Researcher: The target is Late endosomal/lysosomal adaptor and MAPK and MTOR activator 5, from Apocrita, with this sequence: MEQSCEKRMEDVNNSEGVVGCILTDKSGLCLGVKGNASSDSAGVIAAMAELVTKIEPGSKAPIISLQSETRQCLIHEQGPVIGAIFKDTTA

The starting design is an 84-residue minibinder: QRRFPTEAKSPADAARKVHELARRILHPSRGLTLLAPFPGAPELPTVRSRATRLPDGTWRYDPLRREPDGELRSAAPEVARLLQ

Modelled complex:
């Protein structure tokens, strides 16, 4: 990943409501992490992005929205990269 | 680093595996929602489906309609910017 990727992650991590973000490739290799996110999640995120295409075959890769009482995680694959952001939903 | 199997025997098996993996990221999960990116309006993601694990261990899969809801719209731009 390029240096512009690091700036883009920092900018996203500073967005209102965003508490962390992570980039990974399709193999589960963490390409970057900011804020309240863990590189240990890269493998899980990549596996989810792959598996979700098998839930609704024939559709473009969806954005996966995971919701808990206080947090939301949004996961999306575009090309060779998978991104995830974590949002605080209590404010 | 760590890799997880992505083989699935059926759409229902894939949904079960996705939900099990989701618990490693957030818990307890209220469920997961699949949002379709909207080519003409990327800030307006379409809610496409929801998969929920029921207490008896089975899955409920609910196809959902497009929502012009501002809340889903506001959530998608950050992901899109990250992936530029």
């Amino acid at each position: 990943m390029e240096q512009s990727c690091e700036k883009r992650m920092e900018d996203v991590n500073n967005s209102e409501g965003v508490v962390g973000c992570i980039l990974t490739d399709k193999s589960g290799l963490c390409l970057g992490v900011k804020g309240n996110a863990s590189s240990d999640s890269a493998g899980v995120i990549a596996a989810m992005a792959e598996l979700v295409t098998k839930i609704e075959p024939g559709s473009k890769a969806p954005i996966i929205s995971l919701q808990s009482e206080t947090r939301q995680c949004l996961i999306h694959e575009q090309g060779p990269v998978i991104g995830a952001i974590f949002k605080d939903t209590t404010a | 680093q760590r890799r997880f199997p992505t083989e699935a025997k059926s759409p229902a098996d894939a949904a079960r595996k996705v939900h099990e993996l989701a618990r490693r990221i957030l818990h307890p999960s209220r469920g997961l929602t699949l949002l379709a990116p909207f080519p003409g309006a990327p800030e307006l993601p379409t809610v496409r489906s929801r998969a929920t694990r029921l207490p008896d261990g089975t899955w409920r899969y609910d196809p959902l309609r497009r929502e012009p809801d501002g809340e889903l719209r506001s959530a998608a731009p950050e992901v899109a910017r990250l992936l530029q």

How does it sit on the target?

Modeller: All structures and binding changes here are computational predictions, unconfirmed by measurement. The binder's first helix lays V18, L21, I25 and L26 across a largely nonpolar target surface that includes V44, M48, L51, I55 and L66. Its first strand pairs with the backbone of target I63 and S65. Its second helix sets V79, L82 and L83 against the target's sheet, around L23, H76, V81 and I85.

Researcher: The first step makes the binder substitutions V18→L + E78→L. What happens?

Modeller: Predicted affinity is higher, and this becomes the best design so far. In the first helix, V18 touches target L51 and I55, while the longer leucine reaches M48, L51 and V52. In the second helix, position 78 gives up its salt bridge to target K87 and its contact with I85, and the leucine rests against target V18 and K87. Better nonpolar burial may explain the gain, but neither substitution can be credited alone.

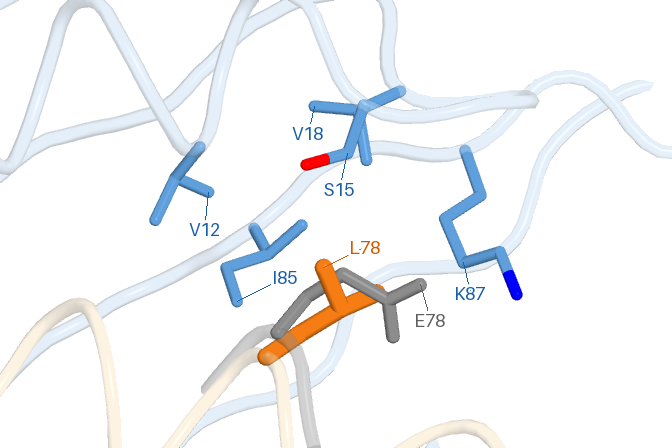
E78→L, with the old side chain in gray, the new one in orange, and target residues including V18, I85 and K87 in blue. The close-ups each come from a single predicted structure, whose polar contacts are dashed; some don't hold up in repeat predictions, and the text doesn't count them.

Researcher: What about adding T33→E + V79→L?

Modeller: The pair is computed to be favorable and is carried forward. Position 33, in the first strand, keeps its backbone hydrogen bond to target S65. In the second helix, V79 touches target I63 and H76, and leucine adds L74 and I85. That suggests it fills a hydrophobic patch more completely, although the glutamate could also contribute.

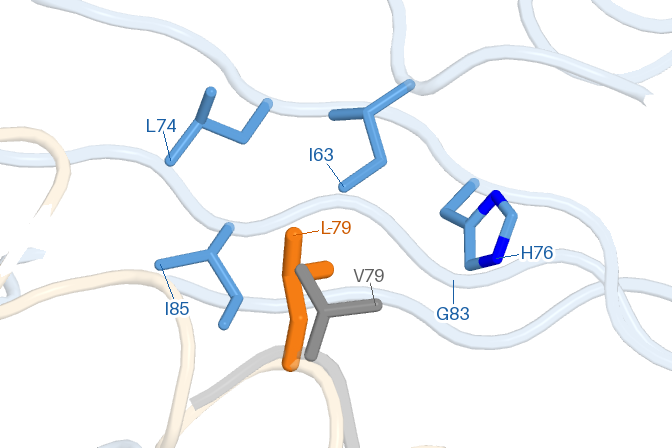
V79→L beside target I63, L74, H76 and I85.

Researcher: How does L26→D + L83→Q compare with that design?

Modeller: It underperforms in silico by a wide margin and is dropped. L26, in the first helix, nestles among target L66, S68, R71, Q72 and C73, whereas aspartate has only a salt bridge to R71. L83, in the second helix, lies against target H76, Q78 and V81. Glutamine keeps the V81 contact and hydrogen-bonds to H76. The new polar bonds probably cannot repay the lost packing and the cost of shedding water.

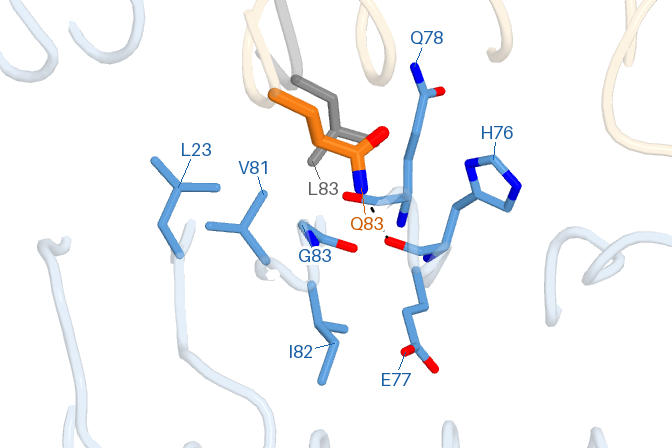
L83→Q with target H76, Q78 and V81.

Researcher: And L26→R + L83→I?

Modeller: Predicted affinity is far lower, so both leucines stay. Isoleucine still meets target H76, Q78 and V81, but arginine at 26 finds no lasting partner, perhaps because its charge is unwelcome near target R71. The contacts point to position 26, though the paired change cannot establish that.

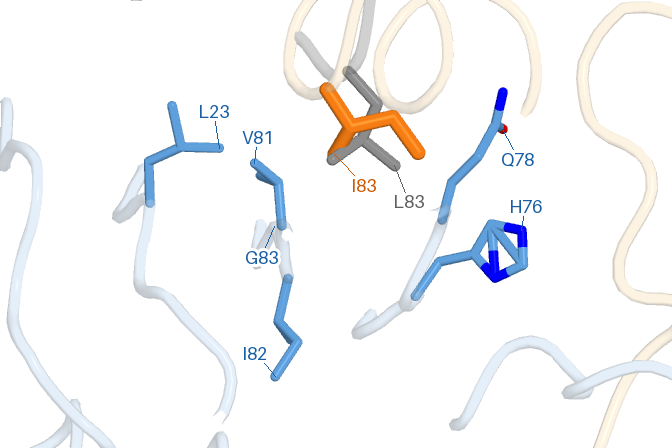
L83→I among target H76, Q78 and V81.

Researcher: What does L18→I do alone?

Modeller: It is computed to be unfavorable and is not kept. In the best design so far, this first-helix leucine touches target M48 and I55. Isoleucine touches target L51, V52 and I55 but misses M48. Both side chains are hydrophobic and equal in size, so shape probably matters: branching next to the backbone alters reach and suits a helix less well.

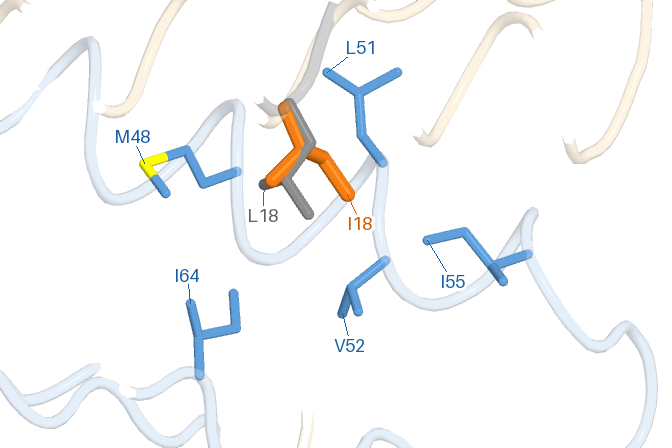
L18→I with target M48, L51, V52 and I55.

Researcher: And L34→F, in the first strand?

Modeller: It underperforms in silico, so leucine remains. Phenylalanine retains the leucine's contacts with target V52, P62 and I64 and adds I55. Elsewhere some contacts form, while binder E71 and L72 lose target T89 and L74, respectively. The ring may be awkward to accommodate, but the contacts do not clearly explain the result.

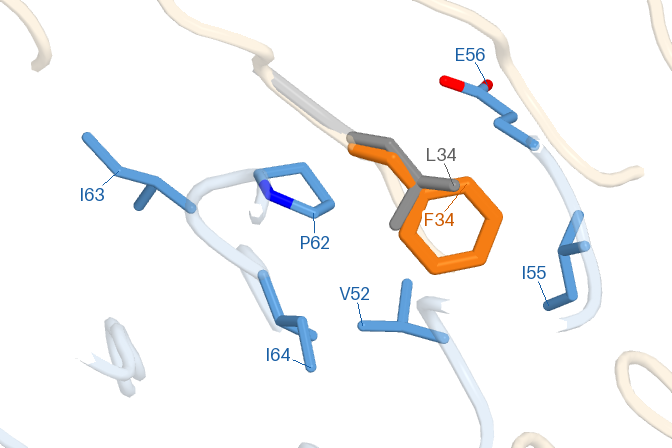
L34→F near target V52, I55, P62 and I64.

Researcher: What comes of L26→A + L83→Y?

Modeller: The pair is computed to be strongly unfavorable and is discarded. Alanine appears too short for the patch around target L66 and C73, and holds none of the leucine's contacts. Tyrosine at 83 still touches target Q78 and V81 and hydrogen-bonds to the backbone of H76 and G83. The vacancy at 26, the bulk at 83 or both could be responsible.

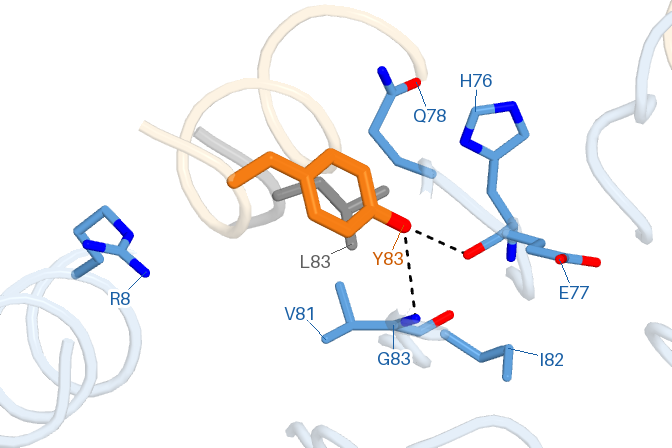
L83→Y beside target H76, Q78, V81 and G83.

Researcher: How about A8→S + L26→D?

Modeller: Predicted affinity is lower, and neither is retained. Binder A8, in a loop, only grazes target L51 and K54, and serine grazes K54. Aspartate at 26 hydrogen-bonds to target S68 and touches R71, but loses L66, Q72 and C73. With position 8 so peripheral and binder L83 intact, the loss of L26 is the likelier cause.

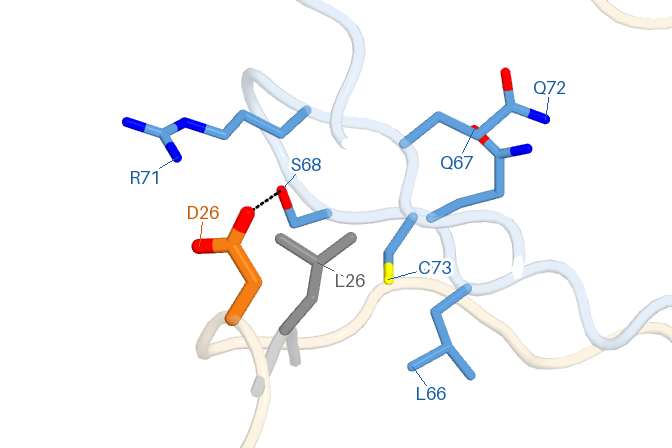
L26→D with target L66, S68, R71 and C73.

Researcher: What is the effect of R3→E + P11→K?

Modeller: It underperforms in silico and is set aside. Binder R3, in a loop, hydrogen-bonds to the backbone of target S27. A glutamate side chain cannot donate that bond and makes no persistent contact. Lysine at 11 touches target I55 as proline does, but nearby in the first helix, A14 trades target K54 for I55 and A15 loses I55. Either substitution could carry the cost.

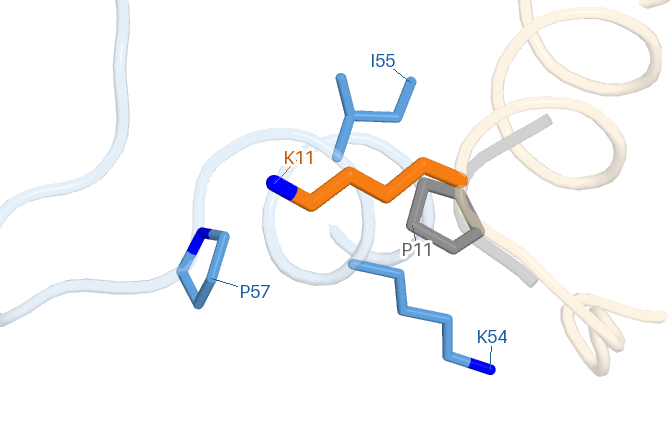
P11→K near target K54, I55 and P57.

Researcher: And P37→K?

Modeller: Predicted affinity is far higher, making this the best design so far. Proline, in the first strand, only brushes target K60 through I63 and H76. Lysine forms a backbone-to-backbone hydrogen bond with target I63. Proline lacks an amide hydrogen, so replacing it plausibly lets the strands pair further along. The pairing also shifts in this model, with binder E33 facing target Q67 and binder L35 facing target S65.

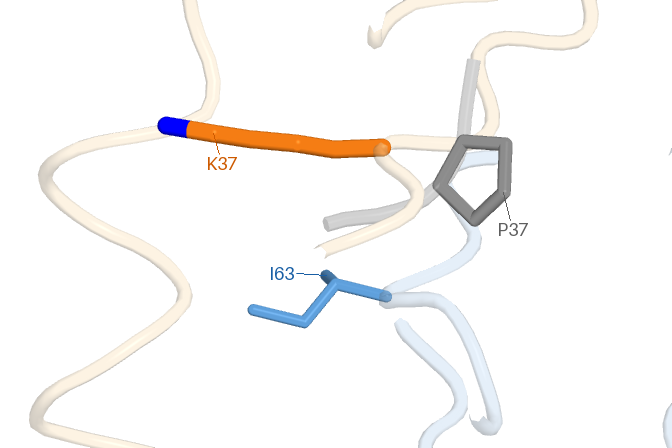
P37→K beside target I63, with the old binder laid onto the new pose.

Researcher: From there, what does R24→L + F38→W do?

Modeller: It underperforms heavily in silico and is not adopted. In the first helix, leucine settles against target V44, which arginine only skims. Binder F38, in a loop, sits among target I55, E56, S59 and P62, but tryptophan contacts H76 instead. The whole binder shifts, and its S29 and R30 lose hydrogen bonds to target E69. The larger ring may not fit the phenylalanine's site, though its effect is not isolated.

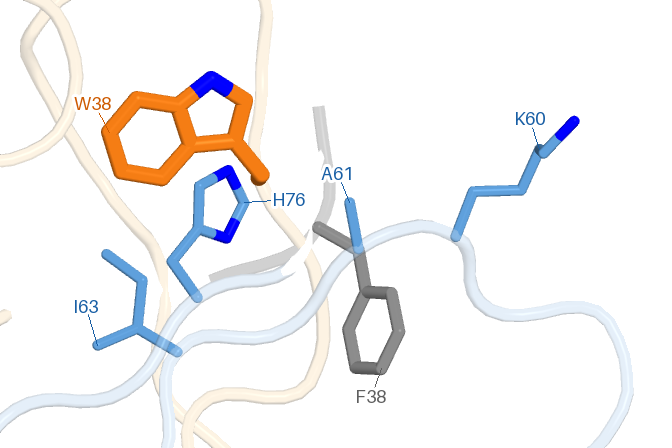
F38→W with target K60, A61, I63 and H76, the old binder laid onto the new pose.

Researcher: What about K37→I?

Modeller: Predicted affinity is essentially unchanged, and lysine stays. Isoleucine makes the same backbone hydrogen bond with target I63. That such different side chains do about equally well suggests the earlier gain comes from removing proline, with little owed to the lysine's charge.

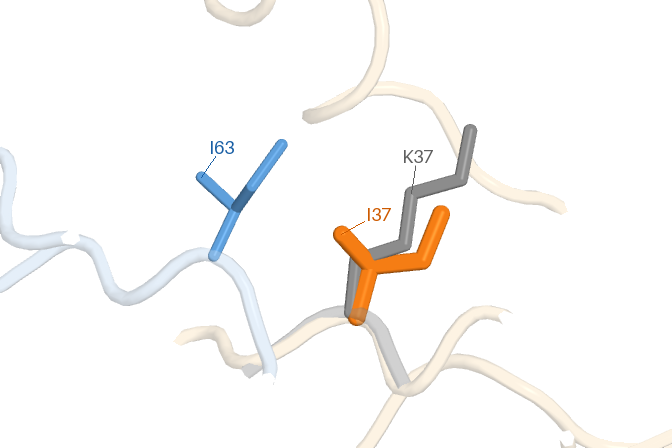
K37→I next to target I63.

Researcher: And S29→D?

Modeller: It is computed to be about neutral, so serine is retained. Either residue in this binder loop hydrogen-bonds to target E69 through its backbone, which may be why the side chain makes little difference.

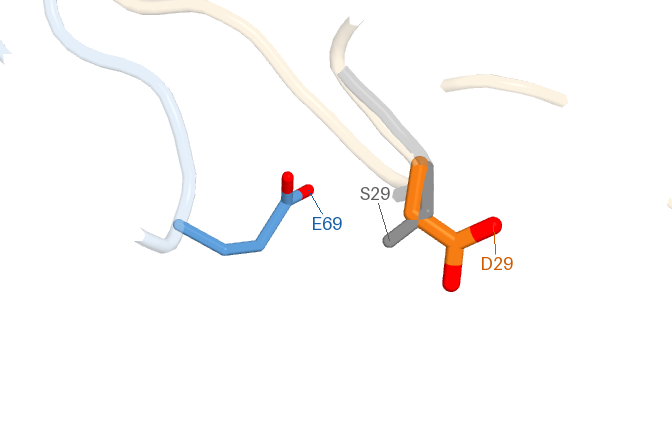
S29→D next to target E69.

Researcher: How does L79→Y fare?

Modeller: It is computed to be unfavorable and is left out. This second-helix leucine contacts target I63, L74, I75, H76 and I85, and tyrosine loses I75 and I85. A flat ring with a polar tip probably fits that patch less snugly.

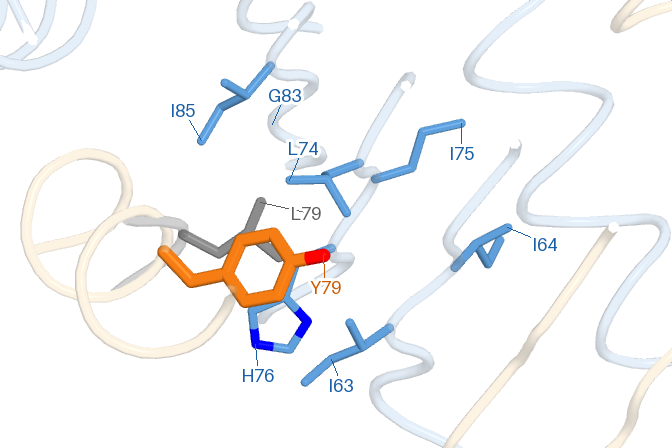
L79→Y among target I63, L74, I75, H76 and I85.

Researcher: What happens with T6→L + L35→I?

Modeller: It performs about the same in silico, and the best design so far stands. At loop position 6, leucine keeps contact with target A47 and E50 but loses the hydrogen bonds to E50 and K54. Isoleucine at 35 preserves the strand's backbone bond to target S65. The lost bonds may be worth little, or new contacts elsewhere, such as binder A8 with target K54, may offset them.

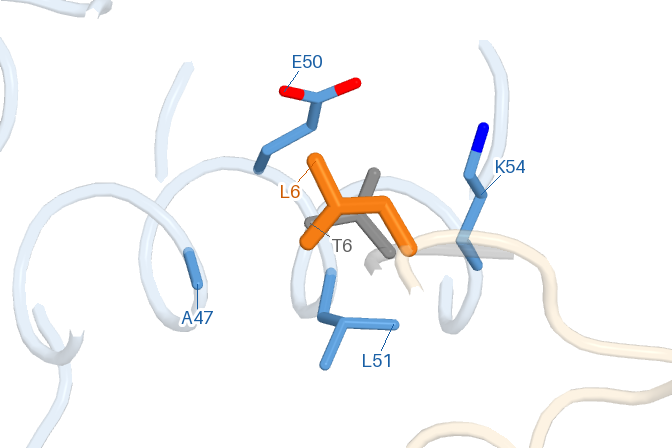
T6→L with target A47, E50, L51 and K54.

Researcher: And L18→K + L83→H?

Modeller: Predicted affinity is far lower, and the pair is rejected. Beforehand, L18 lies against target M48, L51 and V52, and L83 against target H76, Q78 and V81. The variant cannot be placed reliably on the target, so its contacts are unknown. Burying a charge at 18 would plausibly be costly, but the histidine may share the blame.

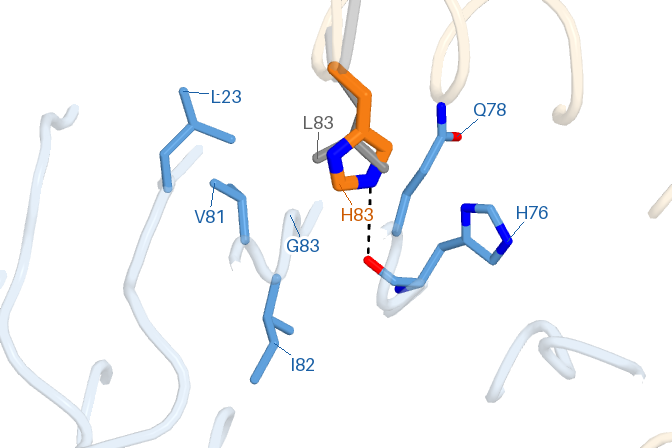
L83→H with target H76, Q78 and V81.

Researcher: Which design is best overall?

Modeller: The one carrying V18→L + T33→E + P37→K + E78→L + V79→L. It far outperforms the starting design in silico, and its interface is predicted with confidence. Its sequence is: QRRFPTEAKSPADAARKLHELARRILHPSRGLELLAKFPGAPELPTVRSRATRLPDGTWRYDPLRREPDGELRSAAPLLARLLQ

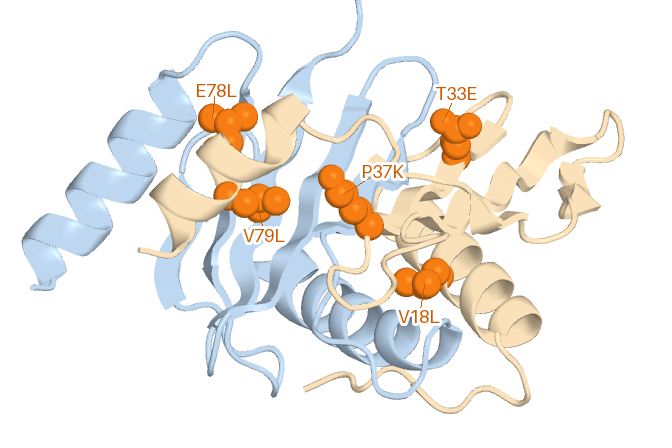
The whole final complex, with the target in pale blue, the binder in pale orange and the side chains that differ from the start as orange spheres.

Researcher: So what does this target want from a binder?

Modeller: The predictions favor two hydrophobic helix faces and a well-paired strand. On the binder's first helix, they favor leucine at 18 against target M48, L51 and V52, and leucine at 26 against target L66, C73 and F86, with binder L21 and I25 covering target V44 and M48. On the second helix, leucines at 78, 79, 82 and 83 cover the target's sheet and its surroundings, while binder R81 forms a salt bridge with target D11.

Along the strand, binder positions 33, 35 and 37 pair with target Q67, S65 and I63. What seems to count at 37 is a backbone able to hydrogen-bond, since lysine and isoleucine serve alike. Just beyond it, binder F38 supplies an aromatic contact with target I55 and P62.

The predictions disfavor proline at 37, isoleucine at 18, tyrosine at 79 and, in the earlier strand pairing, phenylalanine at 34. Less certainly, because the evidence comes from paired substitutions, they disfavor charge at 18, charged or tiny residues at 26, polar replacements at 83 and tryptophan at 38. At the nonpolar patches they favor a closely fitting aliphatic side chain over extra bulk or an added polar bond.